Editing a nanobody against a DUF3343 protein

The target is a DUF3343 domain-containing protein from Eubacteriales.

Target sequence: MRRPELEYLLTFSSFYKAMYARDKLMEQGIHSKQQRVPTQLLRTCGQALLVTGYDLQRIIAVLSENQISTRGIFQAVTSNGTKEYQHI

Starting nanobody, numbered sequentially along the chain: QVQLVESGGGLVQAGGSLRLSCAASGFTGPIYLMAWYRQAPGKQRELVAAIQDDGETAYADFVKGRFTISRGNAKNTVYLQMNSLSVEDTAVYYCATEPDDSIVVGYMYWGQGTQVTVSS

Co-folded model of the target and the binder:
């Protein structure tokens, strides 16, 4: 049985875009950790924000209000103790 | 125990240059990124430049090639070379860093800031 986690990986095409998104999320009290996107998720190098413990709708609202586009959003899903990311 | 100490601010005439330095201490692990932010009176704090542990950099659009961020040999020091300064660059400049510690997601450490004042 797969169990979605309250954990998202927001992906971006550039280091600057990820930094900007991180700043805007922090202004709304949403903490994130900046990291490189694993190549298995995207074909090109990119930056990601790991966001844990927040509703997706809150995250999306902040991105939308600040006109921030992502290359994709992935949700952590746990199955039999194995975590993987599902594109949403 | 964690400290970020900025230096190099001051008063400079328009068209001049300043070099800001930030020394980070008290971290037990590697530092993933270091950045410079600024805040002018009555404005929001804004990113100026950032540099990753692999040397990749990012600059805000208003920098327009005038500033250069770099890391020192030990990679716990970051510099901001600011050239062609204008009155609009007047602000308190803050050093910020994100440790590679996974205990607290998204926590950034901030310095106390260094004042940069550009006179016309």

Every structure and binding outcome described here is computed rather than measured.

Q: Could you tell me whether the first step, Tyr59Leu with Glu98Trp, improves this binder's affinity?

A: No, predicted affinity drops. In the starting design, the binder's CDR3 residue Glu98 forms salt bridges with target Arg22 and Lys33 and a hydrogen bond to the Gln34 backbone, while Tyr59 in CDR2 only grazes target Tyr16. The variant cannot be placed reliably. Losing an acid beside basic residues is a plausible cause, though neither edit is tested alone. The starting design remains the reference, the best so far, on which each step builds.

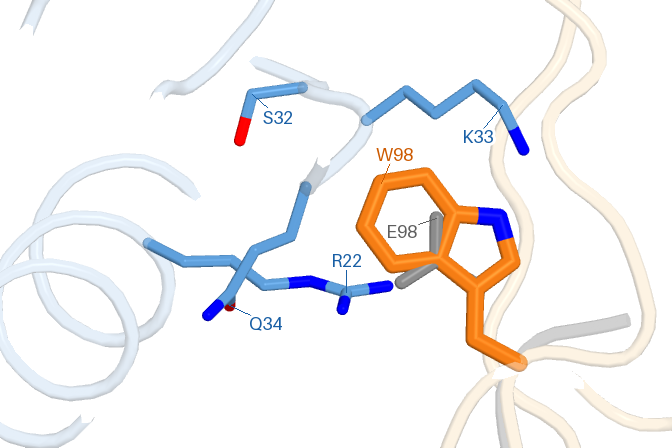
Glu98Trp laid onto the earlier pose, with the old side chain gray, the new one orange, and target Arg22, Lys33 and Gln34 blue. Dashes in these pictures mark polar contacts in a single prediction; a bond that most other predictions lack is treated as absent in the text.

Q: Does Gly29Ser with Val105Phe reduce binding to the target?

A: No, predicted binding holds. Binder position 29 in CDR1 makes no lasting contact either way. In CDR3, Val105 only brushes the target, whereas Phe105 lies against target His31, Ser32, Lys33 and Leu50 and adds a backbone hydrogen bond to His31. Binder Leu33 and Glu98 lose their contacts with target Gln34, which may offset this. Neither edit is kept.

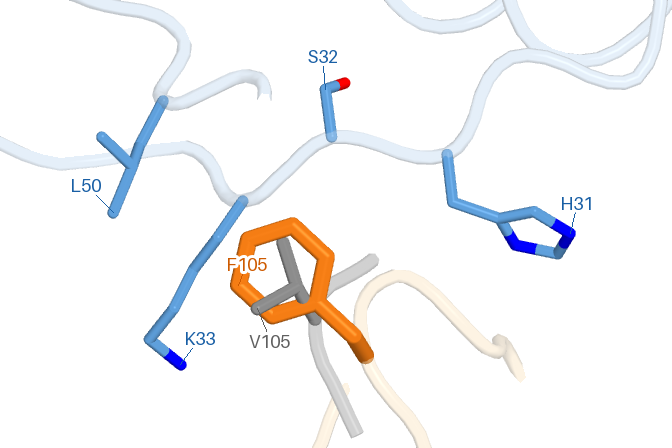
Val105Phe beside target His31, Ser32, Lys33 and Leu50.

Q: Could you say whether Gln52Trp is a favourable change for binding?

A: No, it is predicted to be unfavourable. The binder's Gln52, in CDR2, rests against target Phe15 and hydrogen-bonds to target Gln47. Tryptophan yields no trustworthy pose, so it is only an inference that its large ring is too bulky here. The reference stays.

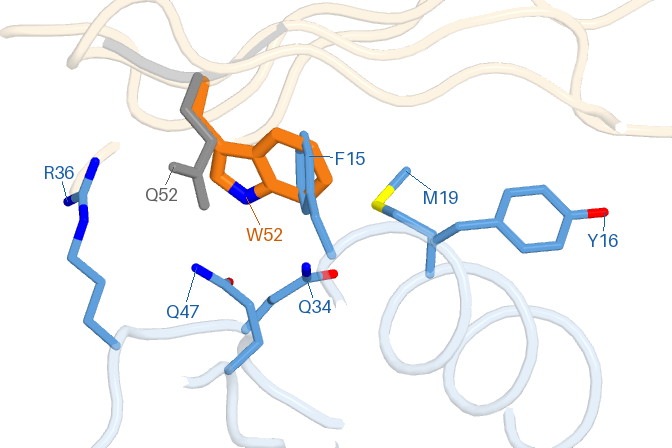
Gln52Trp laid onto the earlier pose, near target Phe15, Met19 and Gln47.

Q: Would Ala50Phe, Glu56Leu and Met108Glu together disrupt binding?

A: Yes, modelled binding suffers, and the edits are dropped. In the reference, CDR2 residues Ala50 and Glu56 both touch target Phe15, and Met108 in CDR3 lies along target Arg22. The variant finds no convincing placement. A ring in place of alanine's methyl group could crowd target Phe15, but any of the edits may contribute.

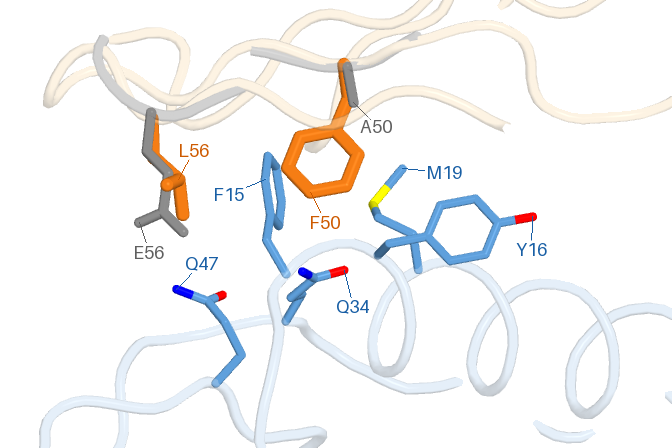
Ala50Phe and Glu56Leu laid onto the earlier pose, near target Phe15, Tyr16 and Met19.

Q: What is the net effect of giving the reference Glu56Val and Thr57Met?

A: A net loss in predicted binding, so the reference stands. In the binder's CDR2, Glu56 leans on target Phe15 and Thr57 hardly reaches it. Short, branched valine may cover that ring less well than glutamate's longer chain, but the variant's pose is uncertain and the methionine could also be responsible.

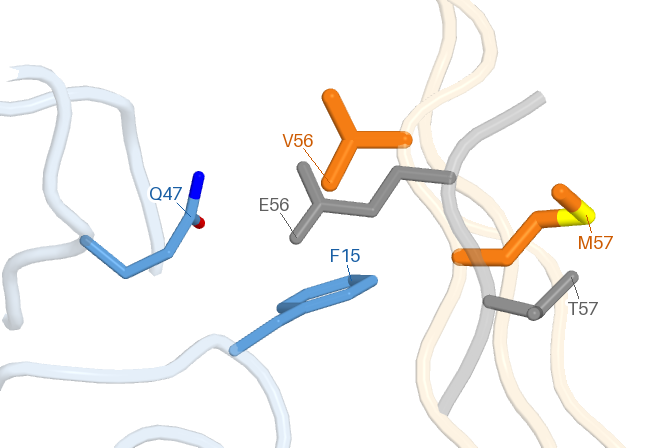
Glu56Val and Thr57Met beside target Phe15 and Gln47.

Q: What's the verdict on Asp100Glu, Ile103Pro and Val105Phe, all in CDR3?

A: Favourable: predicted binding improves, and this variant becomes the reference. Binder Phe105 again spreads over target His31, Ser32, Lys33 and Leu50. Backbone hydrogen bonds now link binder Glu100 to target Lys33 and binder Gly106 to target Arg22, although binder Glu98 loses its bond to target Gln34. Pro103, like the isoleucine before it, has no stable target contact, but may stiffen the loop. Since Val105Phe brings no gain when paired with Gly29Ser, the ring alone cannot take the credit.

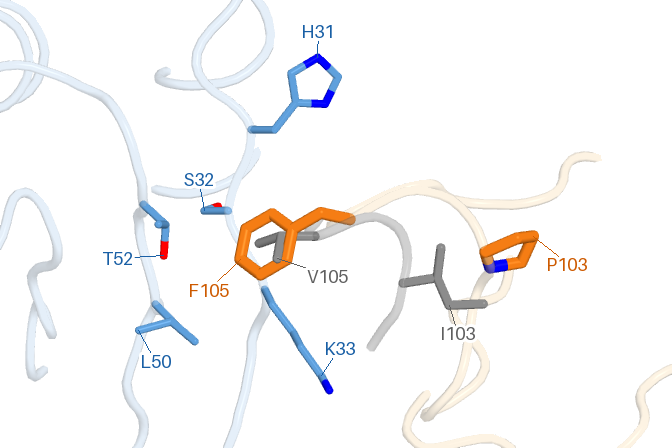
Val105Phe and Ile103Pro with target His31, Ser32, Lys33 and Leu50.

Q: Can you tell me whether Glu56Tyr, Ala58Leu and Tyr59Phe improve affinity?

A: No, computed affinity drops sharply, and the reference is unchanged. Before these CDR2 edits, binder Ala58 sits against target Phe15 and Tyr16, with binder Glu56 on the first ring and Tyr59 skimming the second. No dependable pose emerges afterwards. Larger side chains at 56 and 58 may leave too little room for the target's helix.

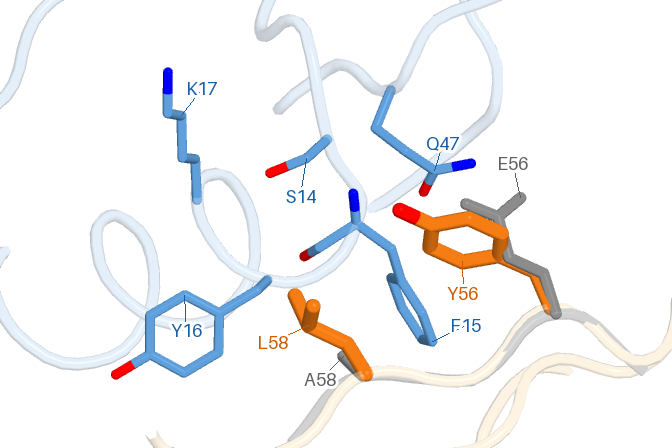
Ala58Leu and Glu56Tyr laid onto the earlier pose, near target Phe15 and Tyr16.

Q: Does Tyr32Val reduce binding?

A: No, binding is expected to hold. The binder's CDR1 tyrosine contacts target Gln34 and Gln35 and hydrogen-bonds to Gln47, and valine keeps none of this. Binder Asp53 also loses its salt bridge to target Arg36. However, binder Glu56 takes up a hydrogen bond to target Gln47, and binder Ala60 meets target Tyr16, which may compensate. The reference keeps Tyr32.

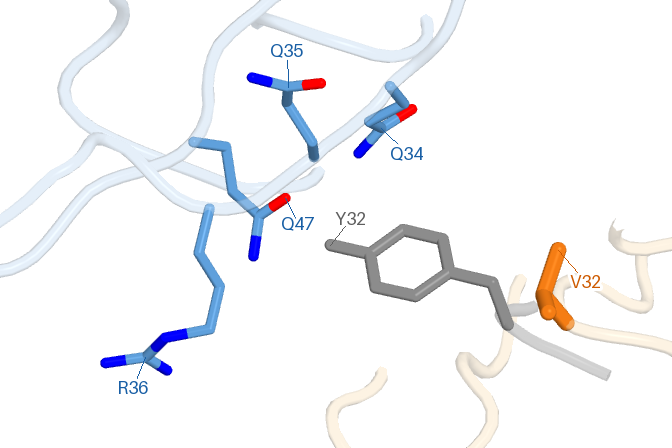
Tyr32Val beside target Gln34, Gln35, Arg36 and Gln47.

Q: May I ask whether Tyr32Arg, Ala58Phe and Tyr59Ile make a favourable change?

A: No, the prediction is strongly unfavourable, and none is kept. Without a reliable pose, the reasons are tentative. Arginine at binder position 32 would replace the tyrosine's contacts with a positive charge near target Arg36. Phenylalanine at binder position 58 would add bulk against target Phe15 and Tyr16. Both steps that enlarge Ala58 fare very poorly, though both also change Tyr59.

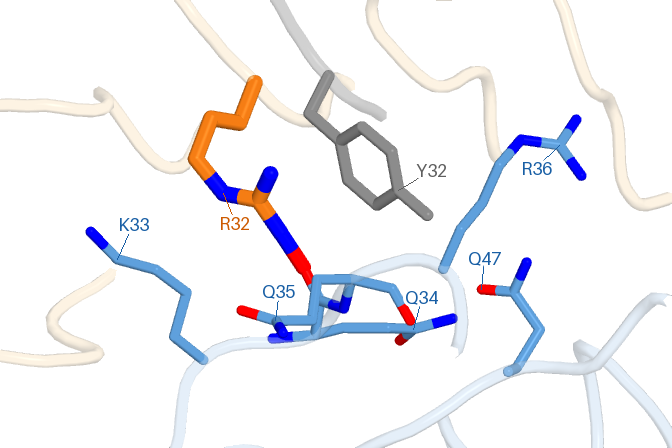
Tyr32Arg beside target Gln34, Gln35, Arg36 and Gln47.

Q: Would Gly106Asp disrupt binding?

A: Yes, predicted binding weakens, so glycine stays. The binder's Gly106, in CDR3, makes a backbone hydrogen bond to target Arg22. Aspartate instead touches target Met26 and His31 and hydrogen-bonds to the latter, while the bond between binder Glu100 and target Lys33 disappears. Glycine may permit a loop shape that is worth more than the new side-chain contacts.

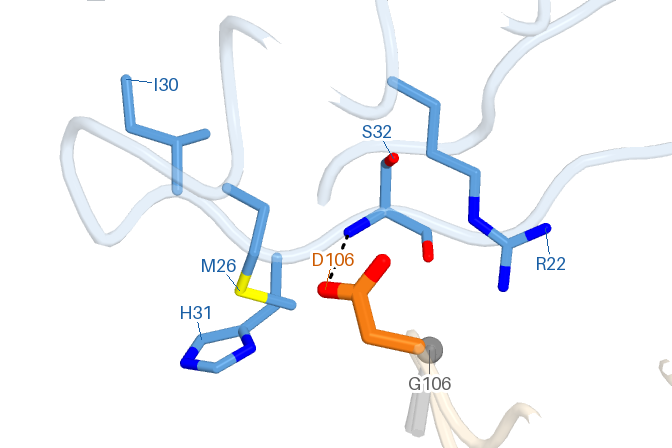
Gly106Asp beside target Arg22, Met26 and His31.

Q: What is the net effect when the reference takes on Glu98Asp and Glu100Lys?

A: A net gain in predicted binding, and both CDR3 edits are carried forward. Binder Glu98 pairs only with target Arg22 at this stage, whereas the shorter Asp98 bridges to both Arg22 and Lys33, although the Lys33 bridge is absent from later models. Binder Lys100 scarcely touches target Lys33, and the backbone hydrogen bond to that residue passes to binder Pro99. The shorter acid may suit this basic patch better, but the edits are not separated.

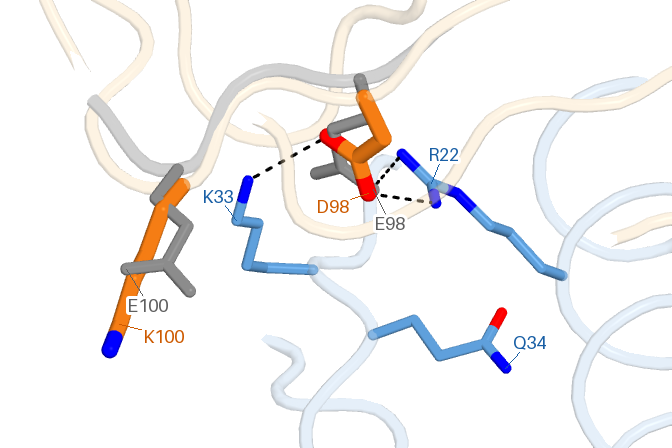
Glu98Asp and Glu100Lys beside target Arg22, Lys33 and Gln34.

Q: What's the verdict on Gln52Leu?

A: Favourable: modelled binding improves, and Leu52 joins the reference. This CDR2 position gives up its hydrogen bond to target Gln47 but stays against target Phe15. As the only edit, it earns the credit. Given the loss with tryptophan, the likely lesson is that the target's ring prefers a nonpolar neighbour of moderate size here.

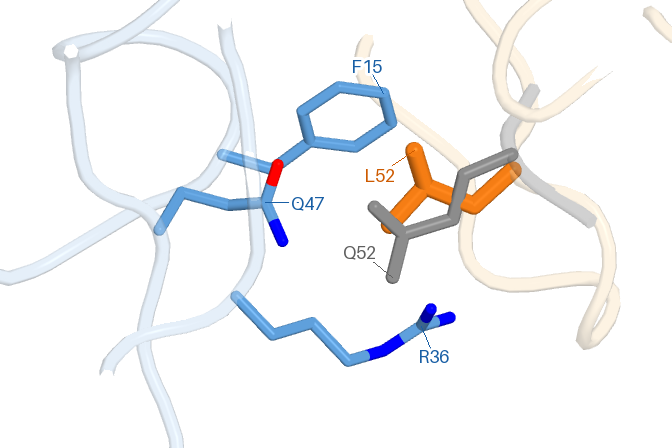
Gln52Leu beside target Phe15, Arg36 and Gln47.

Q: Would you tell me whether Ala50Leu improves affinity?

A: No, predicted affinity falls steeply, and alanine is retained. The binder's Ala50, in CDR2, nestles against target Phe15 and Met19, and with leucine the complex cannot be modelled with confidence. The space probably fits little more than a methyl group, however well leucine's chemistry matches the surface.

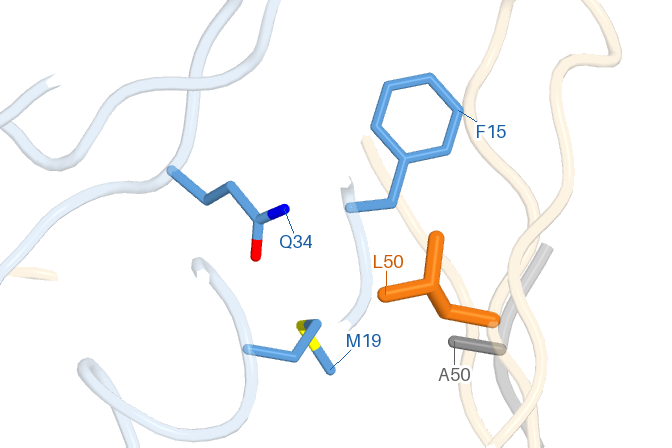
Ala50Leu beside target Phe15, Met19 and Gln34.

Q: Does Asp53Glu reduce binding to the target?

A: No, computed binding is about the same. The binder's Asp53, in CDR2, forms a salt bridge with target Arg36, while the longer glutamate makes only glancing contact. That bridge seems dispensable, perhaps because binder Asp54 pairs with the same arginine. The reference keeps Asp53.

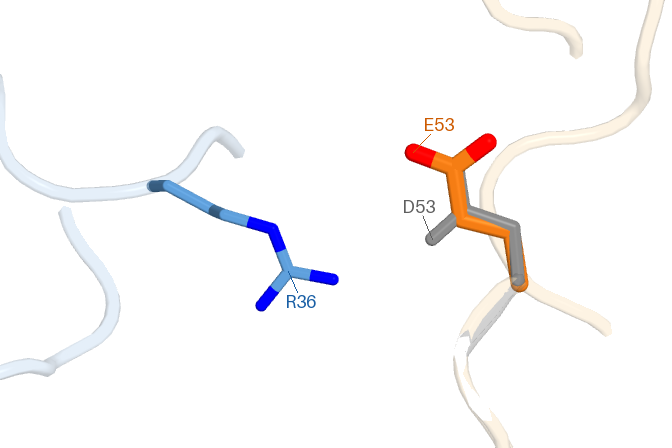
Asp53Glu beside target Arg36.

Q: Could you say whether Leu52Gln, Asp98Glu and Lys100Asp are favourable together?

A: No, they are predicted to be very unfavourable, and the reference stands. These edits restore starting residues. Binder Gln52 regains its hydrogen bond to target Gln47, binder Glu98 bridges to target Arg22 and Lys33, and binder Asp100 makes a backbone hydrogen bond to that lysine. The added contacts do not explain the loss, but it agrees with the earlier gains from editing these positions.

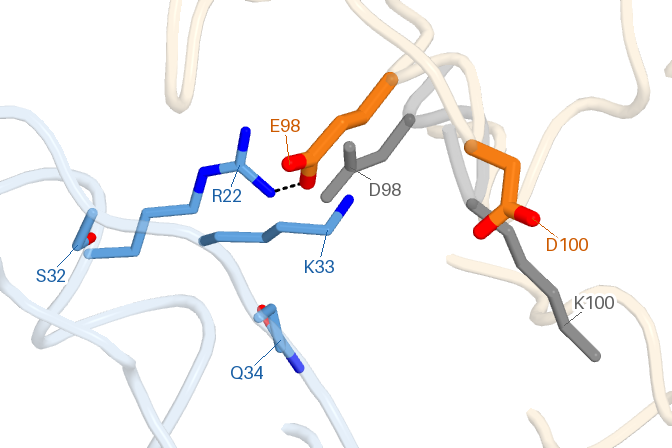
Asp98Glu and Lys100Asp beside target Arg22, Lys33 and Gln34.

Q: Would Tyr32Phe with Phe105Leu disrupt binding?

A: Yes, binding is predicted to weaken, and neither edit is kept. Binder Phe32 lies against target Gln34, Gln35 and Arg36 but lacks the hydroxyl to bond with Gln47. Binder Leu105 holds on to target Lys33 while losing His31, Ser32 and Leu50. Since valine is tolerated at binder position 32, the smaller side chain at 105 is the likelier cause, though this step does not isolate it.

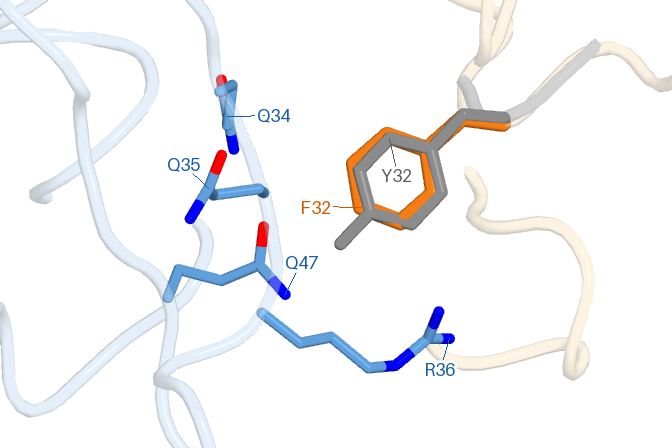
Tyr32Phe beside target Gln34, Gln35, Arg36 and Gln47.

The best design overall carries Gln52Leu, Glu98Asp, Asp100Lys, Ile103Pro and Val105Phe. It is predicted to bind far better than the start, with moderate confidence in the modelled interface.

Final sequence: QVQLVESGGGLVQAGGSLRLSCAASGFTGPIYLMAWYRQAPGKQRELVAAILDDGETAYADFVKGRFTISRGNAKNTVYLQMNSLSVEDTAVYYCATDPKDSPVFGYMYWGQGTQVTVSS

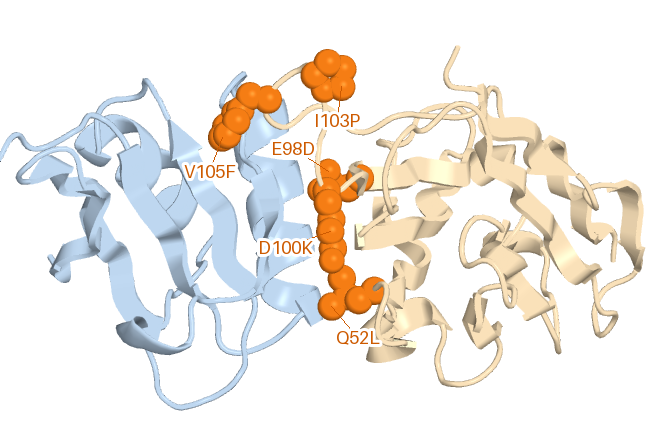
The final complex, with the target pale blue, the binder pale orange and the side chains that differ from the start as orange spheres.

Around the target's helical patch of Phe15, Tyr16 and Met19, the predictions favour a close, largely nonpolar fit. The binder supplies leucine at 52 and alanines at 50 and 58, supported by Leu33, Leu47, Glu56 and Ala60, while its framework Tyr37 hydrogen-bonds to target Asp23.

For the target's basic residues, the favoured design offers acids: binder Asp98 for target Arg22, and binder Asp53 and Asp54 for target Arg36. In the binder's CDR3, the predictions favour glycine at 106 and, in combination with other edits, Lys100, Pro103 and an aromatic Phe105 that spans target His31, Ser32, Lys33 and Leu50. Binder positions 32 and 53 tolerate some change.

The predictions argue against enlarging the binder's Ala50, placing tryptophan at 52 or putting aspartate at 106. Less directly, from combined edits, they also discourage bulk at 58, replacing Glu56 or Tyr59, removing the acid at 98 and shrinking Phe105.